User: What surface does this 65-residue minibinder cover? Its target is a Psathyrellaceae member of the family of membrane-associated proteins in eicosanoid and glutathione metabolism.

Target: MQPGFLTVTIPEDFKYVGAVGVLNLWLLVKQHLDIMYWRGKTGIKYPQMYAEKAEMEASRDAHLFNCAQRCHQNTLENMPFVYVTAIVTGLRYPKLSAALTGAWVIGKWAFTFGYATGEPENRFNKIYAIGGLSLVASGLISTYISLDWLLGDLVRGLF

Starting binder: PTPAIREKELNEIFDEILDFSLKAAQEEADSDAEKEHLKFLVDLMKPVMHGMIKQMIEAEEAAAQ

In silico complex, binder last:
């Protein structure tokens, strides 16, 4: 019966959202390994997070260390939005959520590799842009879904 | 690329992502009414995001100075 708990069903295709989330987890592992590598190469010790300006100007390795730190920080800054939007959109449109979130994760992998190898240019910029704009699209769709959950009966009643 | 060209490219990419998203969401939608709501939403999102992309480009240029 109804023991005072909410029963929730998750679409079967939500498994693809989970898979993409795990792919992003392994991106974080890669980024941590890149930072550890450059700490070893530069000799920069904890708790120093970034090479200082003078260090970076004197050493290409210190510059690349800072690039690795910025890649990791950039990914972390996005993650609350990524997982909220992936879950919310995924609960209603699981295939769409996996596609949009997957595009973001792939974009961050490309961004991370591009920074690490120093091969920038328009191709990596386009892949990164597709990923970022996919996250924005997922955020807008998640907002729509959330509003529909909260206000759908009220809004439909007005029409 | 110039700021104007970069803006145009980002707008085109976003519009294509939203067009893809519309089709994908409509395949998972439960009713014709939901499909029409999704169409309206996508049509509303495009110009709003074009404005936000413009503001983002302007902010990036200001920070580069």
């Amino acid at each position: 019966m109804q023991p005072g708990f909410l029963t929730v069903t998750i679409p079967e295709d939500f498994k693809y959202v989970g898979a993409v989330g795990v792919l992003n987890l392994w991106l974080l592992v890669k980024q941590h390994l890149d930072i550890m590598y450059w700490r070893g190469k530069t000799g920069i010790k904890y708790p120093q997070m970034y090479a200082e300006k003078a260090e970076m100007e004197a050493s290409r390795d210190a510059h690349l260390f800072n690039c690795a730190q910025r890649c990791h920080q950039n990914t972390l800054e996005n993650m609350p939005f990524v997982y909220v939007t992936a879950i919310v959109t995924g609960l209603r449109y699981p295939k769409l959520s996996a596609a949009l979130t997957g595009a973001w994760v792939i974009g961050k992998w490309a961004f991370t590799f591009g920074y690490a190898t120093g091969e920038p240019e328009n191709r990596f910029n386009k892949i990164y842009a597709i990923g970022g704009l996919s996250l924005v699209a997922s955020g807008l769709i998640s907002t729509y879904i959330s509003l529909d959950w909260l206000l759908g009966d009220l809004v439909r009643g007005l029409f | 690329p110039t700021p104007a060209i970069r803006e145009k490219e980002l707008n085109e990419i976003f519009d294509e992502i939203l067009d893809f998203s519309l089709k994908a969401a409509q395949e998972e939608a439960d009713s014709d009414a939901e499909k029409e709501h999704l169409k309206f939403l996508v049509d509303l999102m495009k110009p709003v995001m074009h404005g936000m992309i413009k503001q983002m480009i302007e902010a990036e240029e200001a920070a580069a100075q």

Model: It covers a mostly hydrophobic, helical surface. The binder's first helix lies across target Leu96, Ala99, Ile130 and Leu133, and its second meets target Val136, Leu140, Ile141 and Tyr144. Target Arg92 and Tyr93 form a more polar edge. All structures and binding effects here are computed, not measured, and may be mistaken.

User: What does F14M/F20I do in the first round?

Model: Binder Phe14 rests on target Leu133 and Ala137, and binder Phe20 on target Ala99. The variant is predicted to bind more weakly than the parent, meaning the best design so far. Met14 touches target Leu133 and Val136, while Ile20 has no stable contact. That loss may matter, but the mutations are not separated.

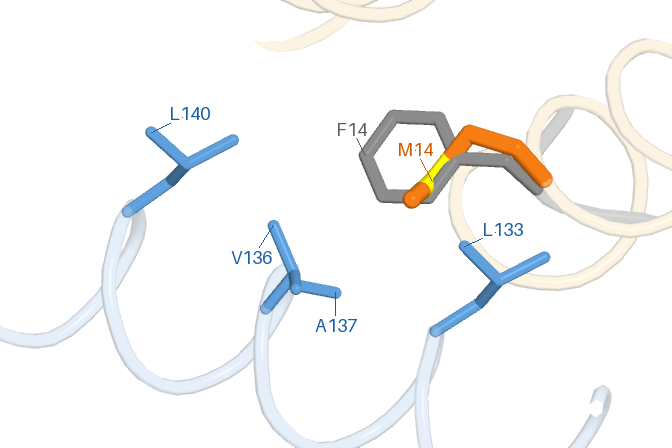
F14M beside target Leu133, Val136 and Ala137, with the old side chain gray, the new one orange and target residues blue. These views use one predicted model apiece and draw its polar contacts as dashes; the text follows the consensus of the predictions, so the two can differ.

User: And E28M?

Model: Binder Glu28 lies against target Tyr93, Pro94 and Lys95, makes backbone hydrogen bonds with Arg92, Lys95 and Leu96, and sits near the like-charged Asp13. Predicted affinity is far lower with methionine. No reliable bound arrangement emerges, but a carboxylate plausibly suits this polar edge better than a greasy chain.

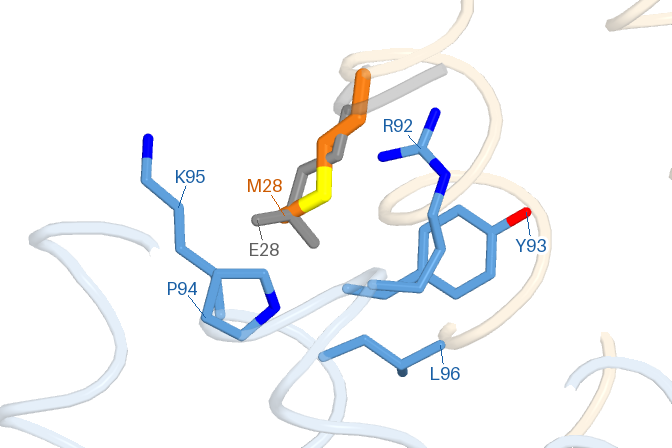
E28M laid onto the parent's pose, near target Arg92 through Leu96.

User: What about E28D/L41M?

Model: This changes the same glutamate along with binder Leu41, which touches target Tyr144. Predicted binding is about the same, so the parent stays. Asp28 retains only the contacts with target Arg92 and Tyr93, and Met41 still meets Tyr144. The acidic group may count for more than its exact reach.

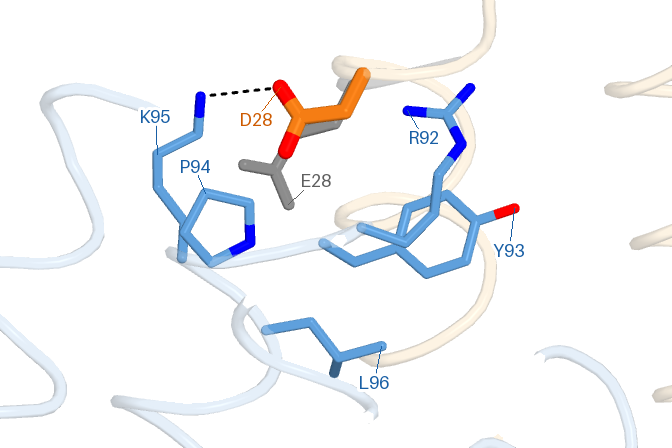
E28D beside target Arg92 through Leu96.

User: How does F14M/A24G fare?

Model: Binder Phe14 contacts target Leu133 and Ala137, and binder Ala24 contacts target Leu96. Predicted affinity is essentially unchanged. Met14 keeps both partners, and although Gly24 only grazes target Leu96, binder Phe20 now reaches it. Position 14 apparently does not require a ring.

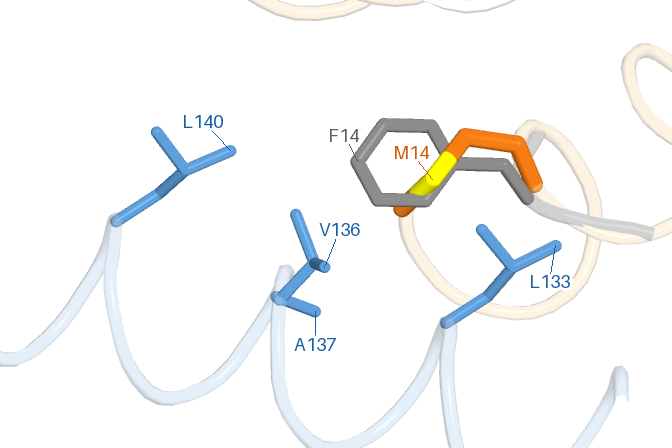
F14M near target Leu133, Val136, Ala137 and Leu140.

User: What happens with L18Y/D30E?

Model: Binder Leu18 brushes target Ala137, while Asp30, in the binder's loop, forms a salt bridge with target Arg92. The pair is predicted to weaken binding. There is no trustworthy pose to explain why. Tyrosine might crowd the interface, but either mutation could be responsible.

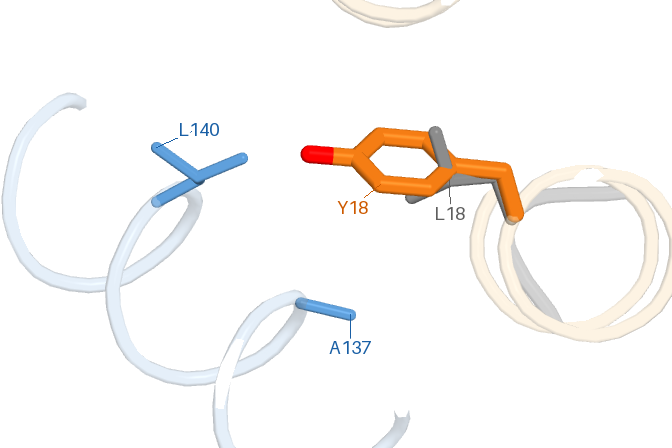
L18Y near target Ala137 and Leu140.

User: And S21N/E28D?

Model: Binder Ser21 sits against target Leu96, and binder Glu28 at the polar edge. This variant is strongly disfavored by the calculation, and its placement is uncertain. Since Asp28 is tolerated alongside Met41, the larger, polar Asn21 may fit poorly against the leucine, though it is not tested alone.

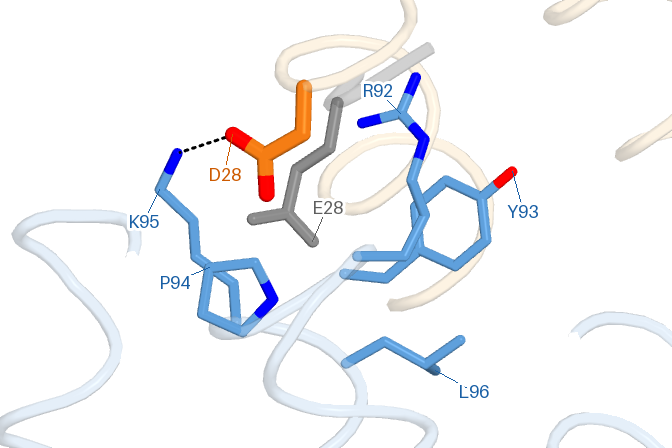
E28D with target Arg92, Tyr93, Pro94, Lys95 and Leu96.

User: What does F20Y do?

Model: Binder Phe20 lies on target Ala99. The variant is predicted to bind about as well as the parent. Tyr20 touches both Leu96 and Ala99 of the target, suggesting that either ring serves and the hydroxyl adds little.

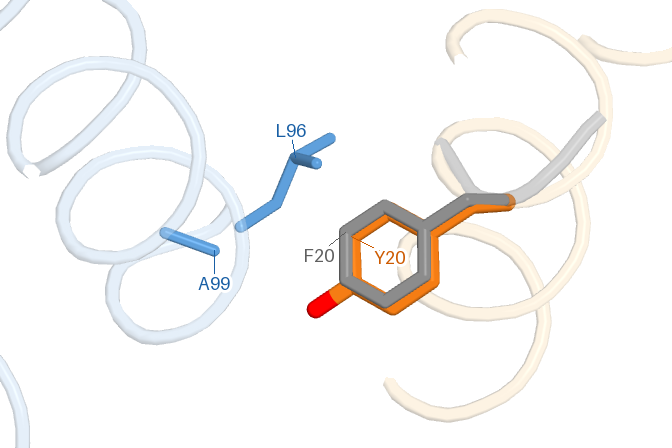
F20Y beside target Leu96 and Ala99.

User: How about I17T?

Model: Binder Ile17 nestles among target Ile130, Leu133 and Ser134. Threonine is predicted to bind worse. It keeps only Ser134, and binder Met45 also loses target Ile141. The smaller, more polar side chain probably leaves this hydrophobic patch poorly covered.

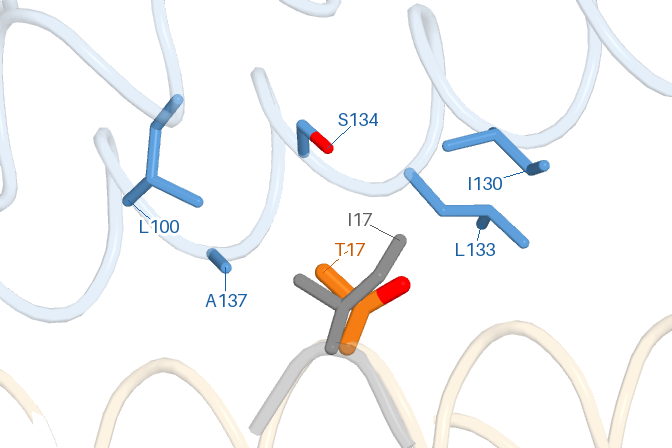
I17T among target Ile130, Leu133 and Ser134.

User: And D30Q?

Model: Binder Asp30 pairs its charge with target Arg92. Predicted affinity holds level. Gln30 hardly reaches the arginine, so this salt bridge seems dispensable, perhaps because binder Glu34 also pairs with it.

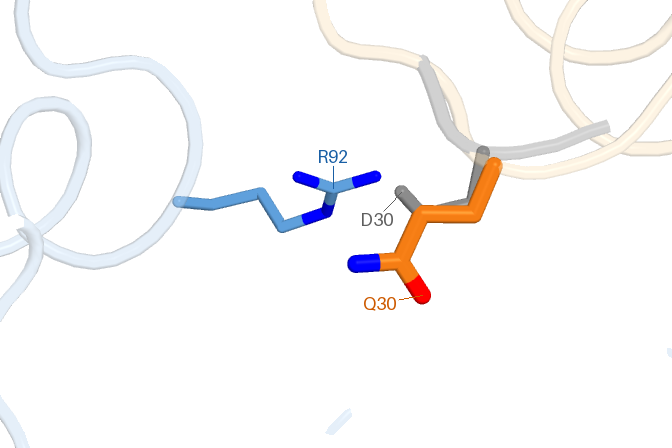
D30Q beside target Arg92.

User: What comes of F14I/E34S?

Model: Binder Phe14 covers target Leu133 and Ala137. Binder Glu34 makes its salt bridge to target Arg92 and also leans on and hydrogen-bonds to target Tyr93. The variant is predicted to bind far more weakly, with no dependable pose. Serine lacks glutamate's charge and reach, a plausible cause, although the branched Ile14 could contribute.

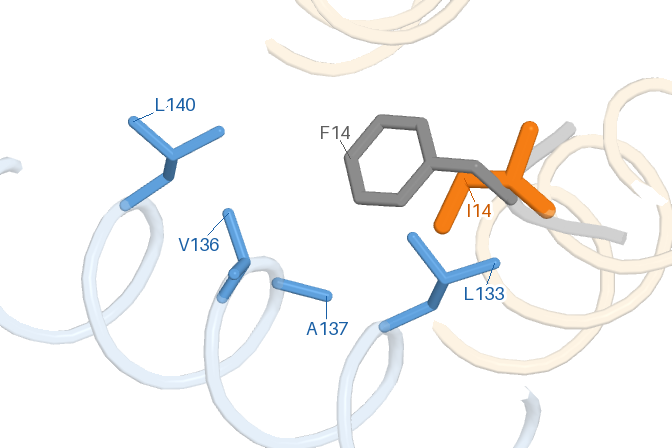
F14I near target Leu133, Val136 and Ala137.

User: What about F20Y/E28A?

Model: Binder Phe20 meets target Ala99, and binder Glu28 engages the target's stretch from Arg92 to Leu96. Predicted affinity is much lower, and the binder cannot be placed with confidence. F20Y alone is neutral, which points to Ala28. Like methionine, it has no acidic group to offer this edge.

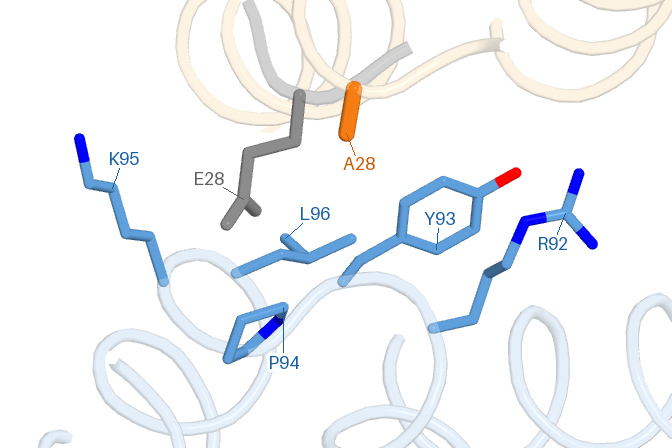
E28A beside target Arg92 through Leu96.

User: How does A25M/F40A fare?

Model: Binder Ala25 touches target Tyr93, while binder Phe40 has no lasting target contact. The pair is predicted to bind more tightly and becomes the parent. Met25 reaches target Tyr93, Leu96 and Ile141, and Ala40 stays off the interface. Binder Phe20 gains target Leu96, while binder Glu28 loses both its proximity to target Asp13 and its hydrogen bond to Lys95. The flexible methionine probably fills hydrophobic space, though this round does not isolate it.

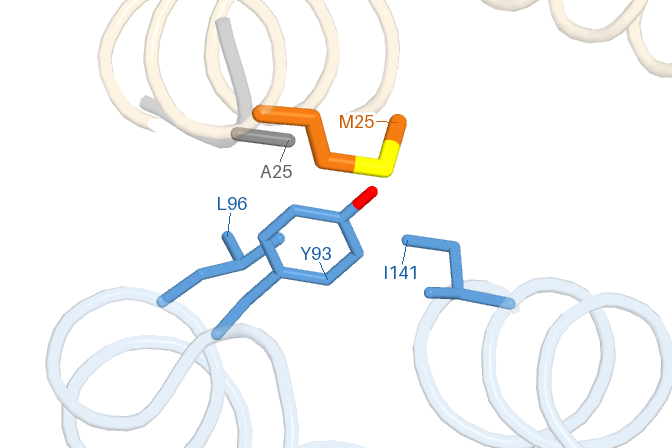
A25M among target Tyr93, Leu96 and Ile141.

User: And L41V on that parent?

Model: Leu41, on the binder's second helix, rests on target Tyr144. The mutation is predicted to strengthen binding and is kept. Val41 touches target Tyr144 and Phe159, binder Met25 gains target Tyr144, and binder His37 gains target Val155. A shorter side chain may let the helix settle closer, which the long Met41 would not.

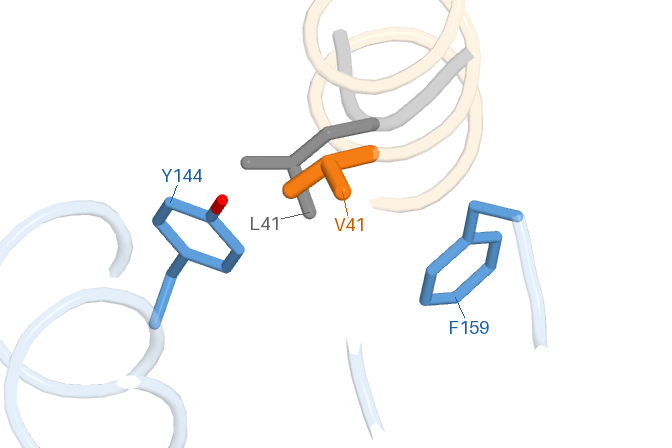
L41V beside target Tyr144 and Phe159.

User: What does I5E/F14A do?

Model: Binder Ile5 makes no consistent target contact, and in this parent binder Phe14 touches target Leu133, Val136 and Ala137. The pair is favored by the calculation, and both mutations carry forward. Ala14 only skims target Leu133, but binder Leu10 and Met49 now reach that residue, and binder Val48 meets target Leu140. Removing the ring may let these residues close in. Glu5 could also contribute, though its contacts offer no explanation.

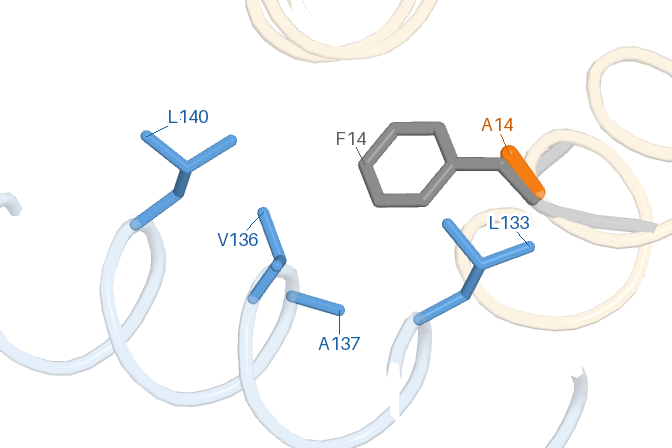
F14A near target Leu133, Val136, Ala137 and Leu140.

User: How about I17W/E34Q?

Model: Binder Ile17 contacts target Ile130, Leu133 and Ser134, and binder Glu34 pairs with target Arg92. The variant is predicted to bind worse. Trp17 keeps isoleucine's partners, adds target Leu100 and Ala103, and hydrogen-bonds to the Ile130 backbone, while Gln34 loses hold of the target. The missing salt bridge may outweigh the added packing, or tryptophan may be too bulky.

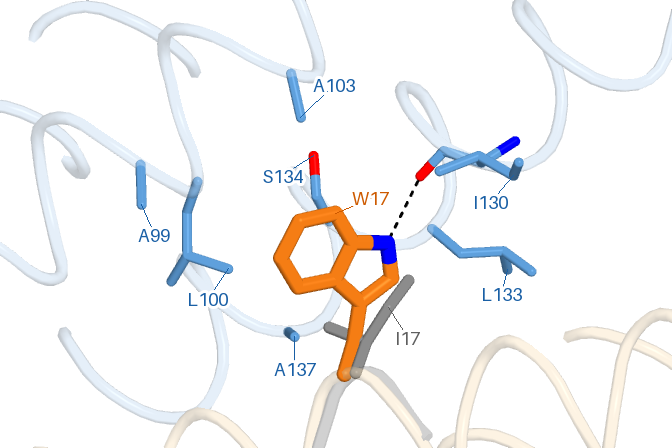
I17W among target Leu100, Ala103, Ile130, Leu133 and Ser134.

User: And M25A?

Model: Binder Met25 spans target Tyr93, Leu96, Ile141 and Tyr144. Predicted affinity is lower with alanine, so methionine stays. Ala25 touches only Tyr93, and binder Leu10, Phe20 and His37 lose interactions too. Because Ala40 remains in place, this round isolates a benefit of Met25, probably from bridging the target's helices.

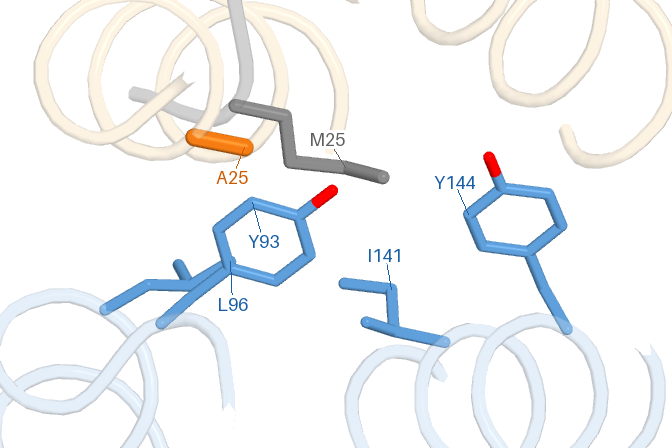
M25A among target Tyr93, Leu96, Ile141 and Tyr144.

User: Which design is best overall, and what does this target want?

Model: The best carries I5E/F14A/A25M/F40A/L41V and is predicted to bind far more tightly than the start, with a confidently modelled interface.

Its sequence: PTPAEREKELNEIADEILDFSLKAMQEEADSDAEKEHLKAVVDLMKPVMHGMIKQMIEAEEAAAQ

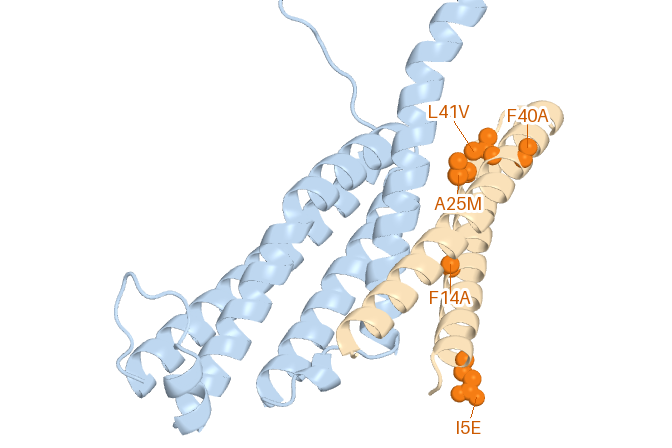
The whole final complex, with the target pale blue, the binder pale orange and side chains that differ from the start as orange spheres.

The predictions favor a well-fitted hydrophobic face with acidic residues at one edge. On the binder's first helix, that means a long nonpolar side chain at 25, isoleucine at 17 against target Ile130 and Leu133, and probably an aromatic ring at 20 over target Leu96 and Ala99. Binder Leu10, Ile13, Met45 and Met49 extend the modelled face, though none is varied.

Bulk is not favored everywhere. Valine is preferred to leucine at binder position 41, beside target Tyr144. Alanine is accommodated at 14 in the company of Glu5, and 21 is probably best left small.

Near target Arg92 and Tyr93, the predictions favor an acid at binder position 28 and, on the evidence of paired mutations only, glutamate at 34, whereas the charge at 30 appears optional. They argue against nonpolar replacements at 28, against shrinking 17 or 25, and against assuming that added contacts alone make a better design.